The binder covers a patch of a glutaredoxin domain-containing protein from Pentapetalae that comprises a serine-rich loop, the helix following it, and a neighboring helical stretch bearing methionine, glutamine and valine.

Target sequence: MDTITSMVAERPVVIFSRTSSCMSHSIKSLIRSYGANPTVYELDEVANGQAIERALVQHFQCQPSVPAVFIGQQFIGGADQVMSLQVQNQLVPRLIRANAIWVWNRT

Starting binder: NYHLRQIEELIRRLKAVGEENQNVRNLLKLVKIFREVVKDFDRKAEEAGPSAKIIRRTREFKEQLDVFIEVFKRLIEALENQ

The predicted pose of the binder on its target:
Amino acid sequence: MDTITSMVAERPVVIFSRTSSCMSHSIKSLIRSYGANPTVYELDEVANGQAIERALVQHFQCQPSVPAVFIGQQFIGGADQVMSLQVQNQLVPRLIRANAIWVWNRT
Amino acid sequence: NYHLRQIEELIRRLKAVGEENQNVRNLLKLVKIFREVVKDFDRKAEEAGPSAKIIRRTREFKEQLDVFIEVFKRLIEALENQ
Repeated sequence: MDTITSMVAERPVVIFSRTSSCMSHSIKSLIRSYGANPTVYELDEVANGQAIERALVQHFQCQPSVPAVFIGQQFIGGADQVMSLQVQNQLVPRLIRANAIWVWNRT
Repeated sequence: NYHLRQIEELIRRLKAVGEENQNVRNLLKLVKIFREVVKDFDRKAEEAGPSAKIIRRTREFKEQLDVFIEVFKRLIEALENQ
């Protein structure tokens, strides 16, 4: 838990991912398409990736363990939760509140 | 190839619902991103050539495609039935 907390601290968007996960790539691309610059941890390329993955499953009930998305240091969820926010037009407001993207004269 | 044809059909179905609907536009953006991820993955796997790591990644990737195409179908059906 302390490891995940430190990994998301002071970062507007954090995505835990695997290079083999198609939905992780899709979620990264979606968030980047709005101008955000997410901090991405590829768990199949980092030394403690399995420990992080177990912590995600244990503390956030992430199934599957990736993608796991944090916006504004709050756990949003996995692919299903991000897709729901996208369809309901709620993803961009979350990114704005987290200062992950800049909006000038919205209307 | 087969998955890309399925994804193109999902795009056609979404457009048929009506792009004036914001939820349709939001889902269409997501499906189009998914399409490009699939294309990019296929291209990179072809360029890398066969190895045990690439073969395993390709199998895992293709298994995921069936799951997420089904998720997109359910979301599109919900919009079609509004």

The binder meets this surface with helices 2 and 3. All structures are predicted, and binding outcomes are computed from them rather than measured. Each variant is built on and compared with the incumbent, the best design so far.

## Variant 1: R57K

Binder R57, on helix 3, only grazes target T19 and S20. In the modelled complex, the R57K variant binds about as favorably as the starting design, which remains the incumbent. Lysine is equally peripheral and keeps the positive charge, which probably explains the similarity.

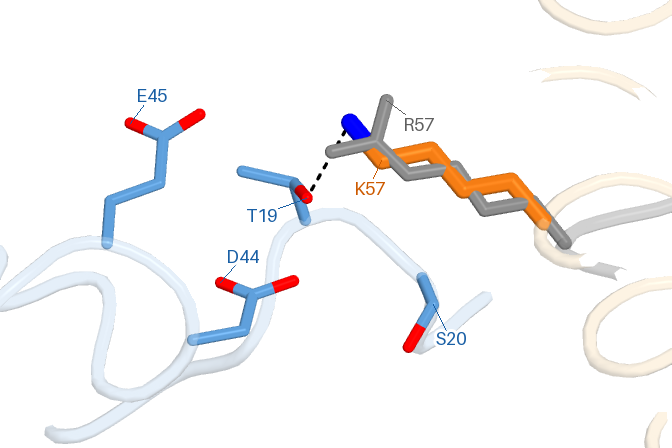
R57K near target T19 and S20, with the old side chain gray, the new one orange and target residues blue. The close-ups each come from a single predicted structure, whose polar contacts are dashed; the description keeps to bonds found in a majority of the models.

## Variant 2: N26H and Q64I

Binder N26, on helix 2, packs against and hydrogen-bonds to target Q86 and V87; Q64, on helix 3, bonds to the backbone of target S20 and C22. Following N26H and Q64I, predicted binding is severely impaired. No reliable pose emerges. Isoleucine cannot make side-chain hydrogen bonds, but either substitution could be responsible.

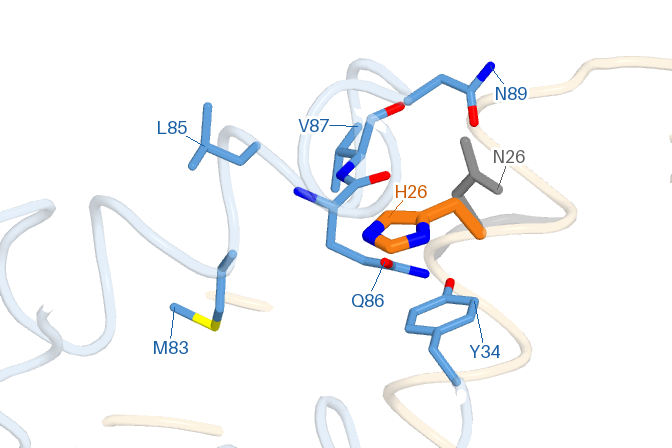
N26H, overlaid on the incumbent's pose, near target Q86, V87 and N89.

## Variant 3: L30K and I33M

On helix 2, binder L30 contacts target M83, and I33 rests against target S26, S29 and L30. Together, L30K and I33M are predicted to weaken binding greatly. The binder cannot be placed with confidence. A charge beside target M83 may be costly, although the two effects are not separated.

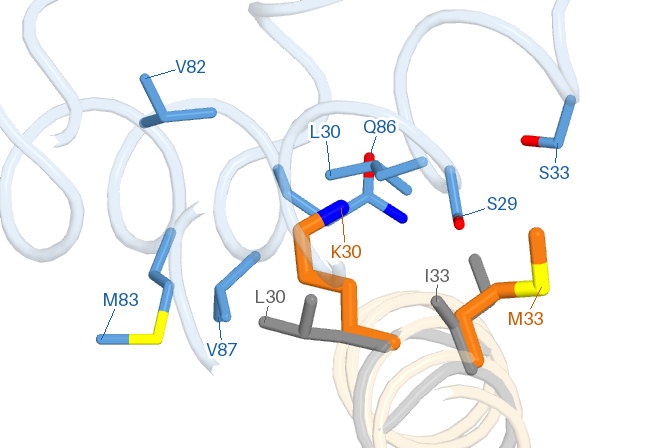
L30K and I33M, overlaid on the incumbent's pose, near target S29, L30 and M83.

## Variant 4: N26W and F68V

Binder N26 bonds to target Q86 and V87, while F68, on helix 3, lies against target M23. With N26W and F68V in place, the binder is expected to fall far short of the incumbent. Its pose is uncertain; crowding by tryptophan and lost aromatic packing are both plausible causes.

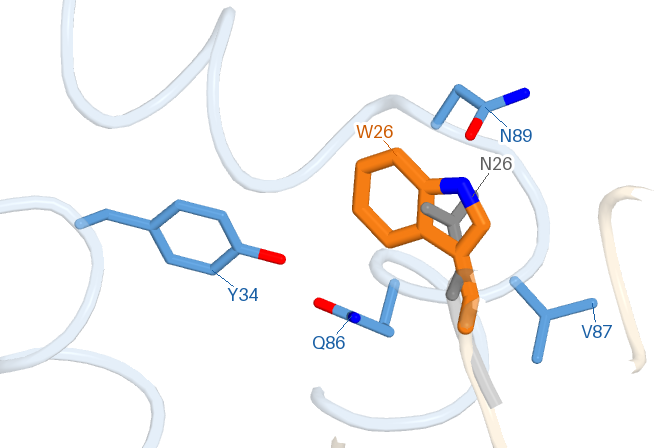
N26W near target Q86, V87 and N89.

## Variant 5: V71M

Binder V71, on helix 3, scarcely reaches target M83. The V71M variant's predicted engagement with the target intensifies greatly, and it becomes the incumbent. M71 packs against target M23, D80 and M83, while binder L30 gains contact with target L30, and binder L75 with target M83. The longer, flexible side chain probably fills space between the two target methionines that valine leaves open.

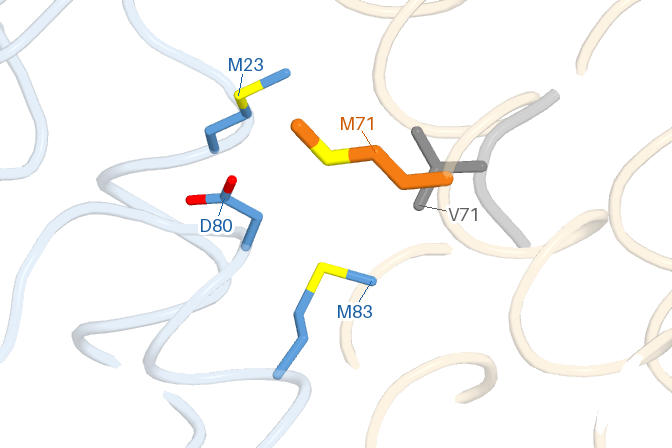
V71M beside target M23, D80 and M83.

## Variant 6: N26V and L30Q

In the incumbent, binder N26 hydrogen-bonds to target Q86, and binder L30 touches target L30 and M83. When modelled with the target, the N26V and L30Q variant binds far less favorably. V26 touches Q86 without hydrogen bonds, and Q30 retains only M83. The pose shifts: binder N23 gains hydrogen bonds, but binder L27 and K29 lose contacts. Reversing the polarity at both positions plausibly mismatches them with their partners.

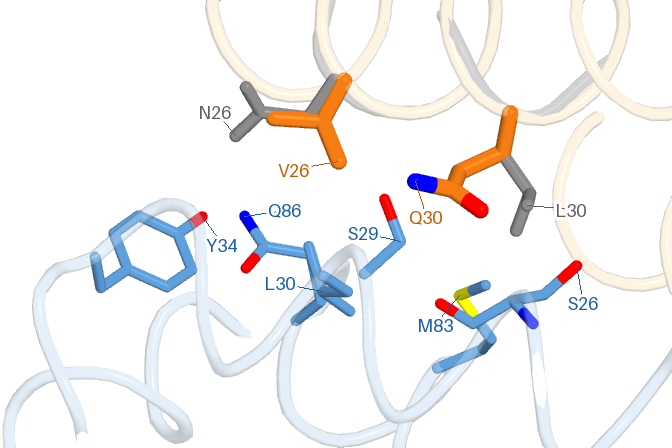
N26V and L30Q near target L30, M83 and Q86, with the incumbent overlaid on the new pose.

## Variant 7: N26G

Binder N26 bonds to target Q86 through both backbone and side chain, and packs against Q86 and V87. N26G is predicted to weaken binding. Only the bond from the binder's backbone survives, suggesting that the asparagine side chain itself contributes. Glycine may also destabilize helix 2.

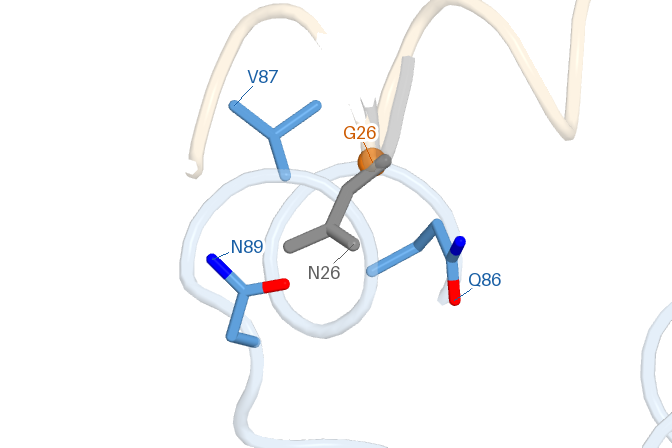
N26G near target Q86, V87 and N89.

## Variant 8: N23Y and N26D

Binder N23, on helix 2, touches target V87, while N26 bonds to target Q86. Following N23Y and N26D, the complex shows sharply impaired computed binding. No dependable pose is obtained. Aspartate cannot donate a side-chain hydrogen bond to a backbone carbonyl as asparagine can, though tyrosine's bulk could also matter.

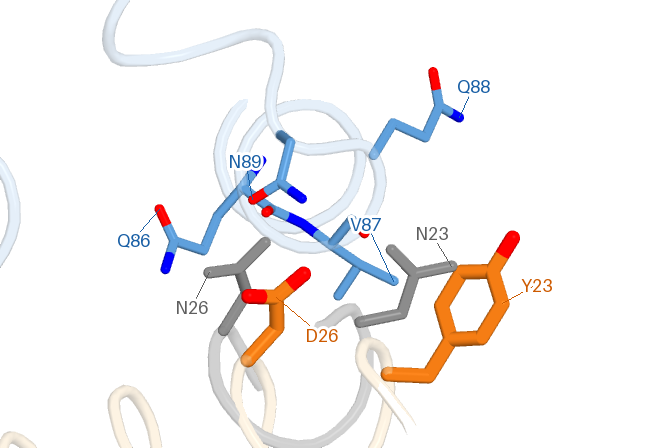
N23Y and N26D near target Q86, V87, Q88 and N89.

## Variant 9: L27Y

Binder L27, on helix 2, rests against target V87. L27Y is predicted to weaken binding drastically. Without a trustworthy pose, contacts cannot explain the result, but the large, rigid ring may not fit where leucine does.

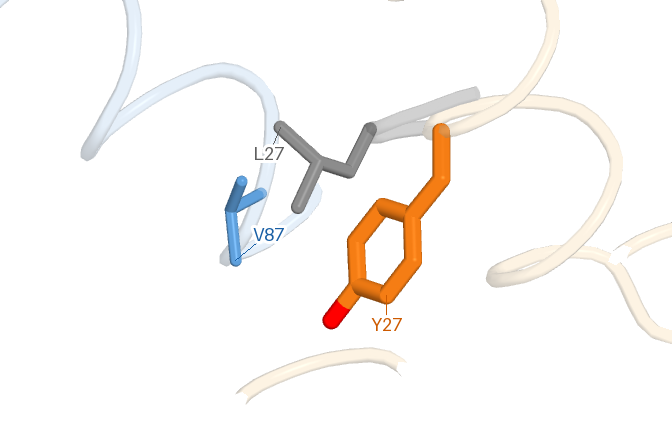
L27Y beside target V87.

## Variant 10: Q64D

Binder Q64 hydrogen-bonds to target S21 and the backbone of S20 and C22. With Q64D in place, the binder is expected to outbind the incumbent, and the substitution is carried forward alongside V71M. D64 keeps the S21 bond and now bonds to the backbone of C22 and M23, while binder F61 gains contact with S21. Target C22 and M23 begin a helix, where free backbone amides and a partial positive charge probably favor a short carboxylate.

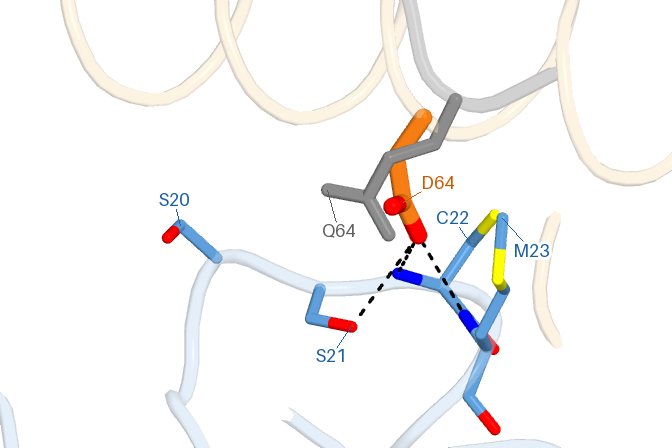
Q64D beside target S20, S21, C22 and M23.

## Variant 11: L27E

Binder L27 still makes a nonpolar contact with target V87. The L27E variant's modelled engagement with the target fades. Glutamate also reaches V87, and binder Q22 gains contact with target N89, so lost contacts are not the explanation. A charge beside the hydrophobic valine may be unfavorable.

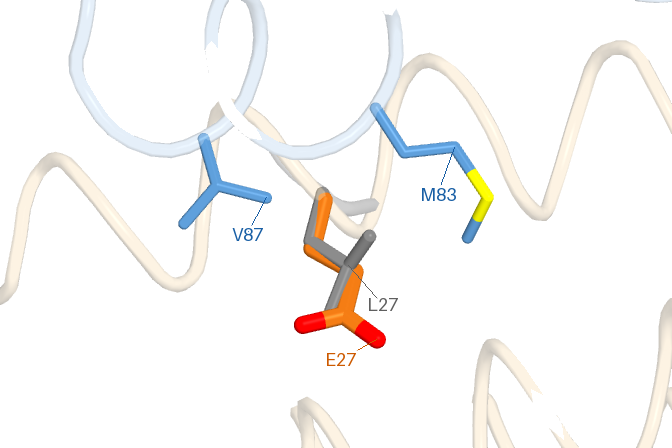
L27E near target M83 and V87.

## Variant 12: V67H and L75V

On helix 3, binder V67 touches target M23 and L75 touches target M83. In the predicted complex, the V67H and L75V variant binds less favorably than the incumbent. V75 still reaches M83, but H67 has no persistent target contact. Among other rearrangements, binder D64 loses its packing against M23. Poorer coverage of that methionine may contribute, though neither substitution is tested alone.

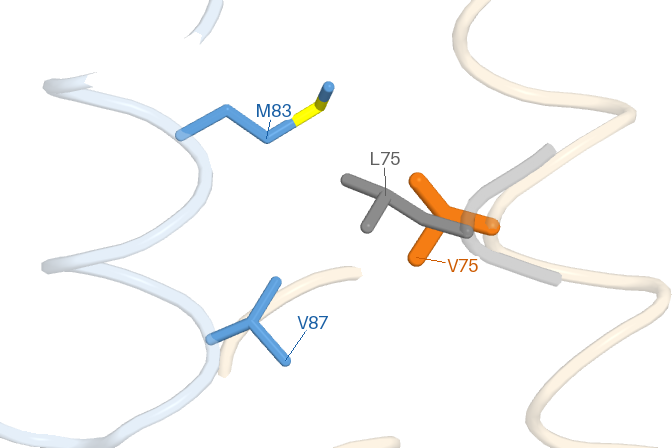
L75V near target M83 and V87.

## Variant 13: N23K

Binder N23 lies against target V87. Following N23K, predicted binding is essentially unchanged, and the incumbent stays. Lysine keeps the same contact, perhaps through its aliphatic stem, with the charge left in solvent.

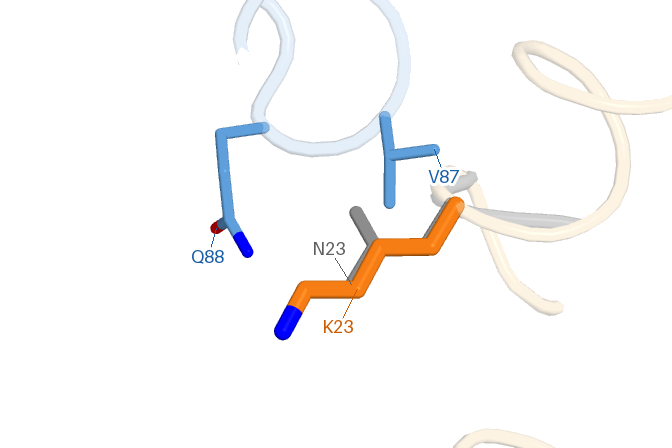
N23K near target V87 and Q88.

## Variant 14: E60M

Binder E60, on helix 3, touches and hydrogen-bonds to target S20. E60M is predicted to leave binding about the same and is not retained. Methionine preserves the packing without the bond, suggesting that this hydrogen bond adds little net stability.

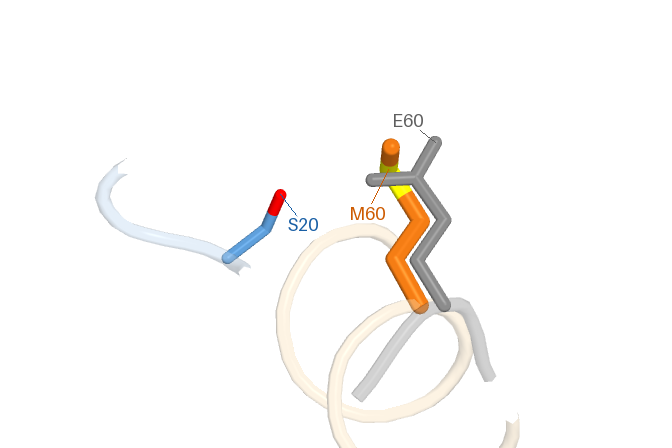
E60M beside target S20.

## Variant 15: R57K and L65A

Binder R57 now bonds to the backbone of target T19 and touches S20; L65, also on helix 3, contacts target C22. With R57K and L65A in place, the binder is predicted to outbind the incumbent, and both are carried forward. K57 bonds to T19 and packs against T19 and S20, A65 hardly reaches C22, and binder F61 gains a backbone-to-backbone hydrogen bond with S20. The smaller alanine may let helix 3 settle against the loop. R57K alone is neutral in variant 1, but that background differs, so the gain belongs to the pair.

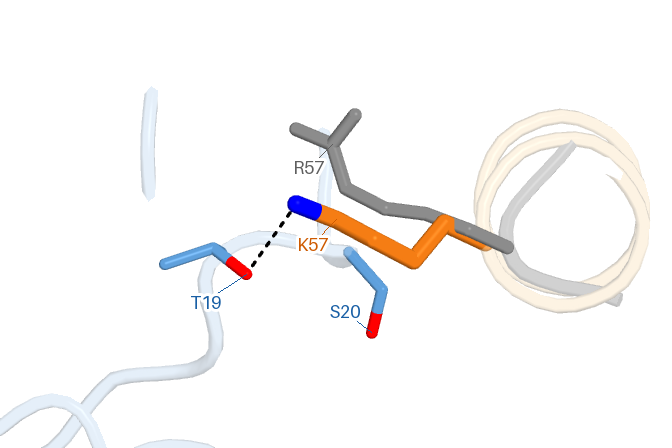
R57K beside target T19 and S20.

## Variant 16: N26M and D64I

Binder N26 hydrogen-bonds to target Q86 and V87, and D64 to target S21, C22 and M23. With N26M and D64I, predicted engagement falls steeply, and the incumbent stands. No pose can be assigned reliably. Removing polar side chains from both sites is a likely cause, with their shares unresolved.

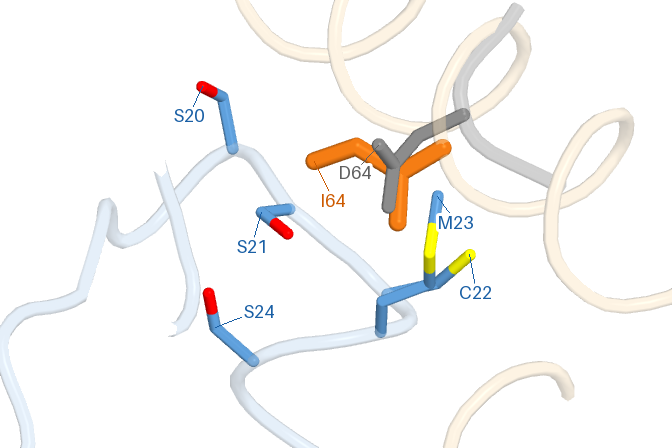
D64I, overlaid on the incumbent's pose, near target S21, C22 and M23.

## Final design and target preferences

The best design carries R57K, Q64D, L65A and V71M. It has a confidently modelled interface and is predicted to bind far better than the starting design.

Final binder: NYHLRQIEELIRRLKAVGEENQNVRNLLKLVKIFREVVKDFDRKAEEAGPSAKIIRKTREFKEDADVFIEMFKRLIEALENQ

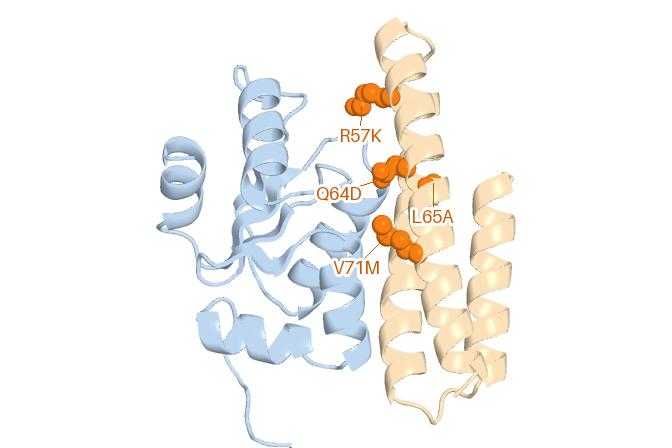
The final complex, with the target pale blue, the binder pale orange and side chains that differ from the start as orange spheres.

The predictions favor a hydrophobic center flanked by hydrogen bonds to the target's backbone. At the center, a long nonpolar side chain at binder position 71 spans target M23 and M83, the largest gain from a single substitution. Binder L30, V67, F68, F72 and L75 also cover these methionines, while I33 lies along the helix that carries M23, although their individual contributions are not isolated.

On one flank, the models favor aspartate at binder position 64, facing the start of that target helix, along with K57 and A65 as a pair. On the other, they favor binder N26 against target Q86 and V87, and a medium-sized aliphatic residue such as L27 against V87. Binder positions 23 and 60 appear more permissive, tolerating lysine and methionine respectively.

The predictions disfavor tyrosine or glutamate at binder position 27 and every tested variant that replaces N26, though only glycine is examined alone there. On the weaker evidence of paired substitutions, they also argue against isoleucine at 64 and against polar or smaller residues over the target's two central methionines.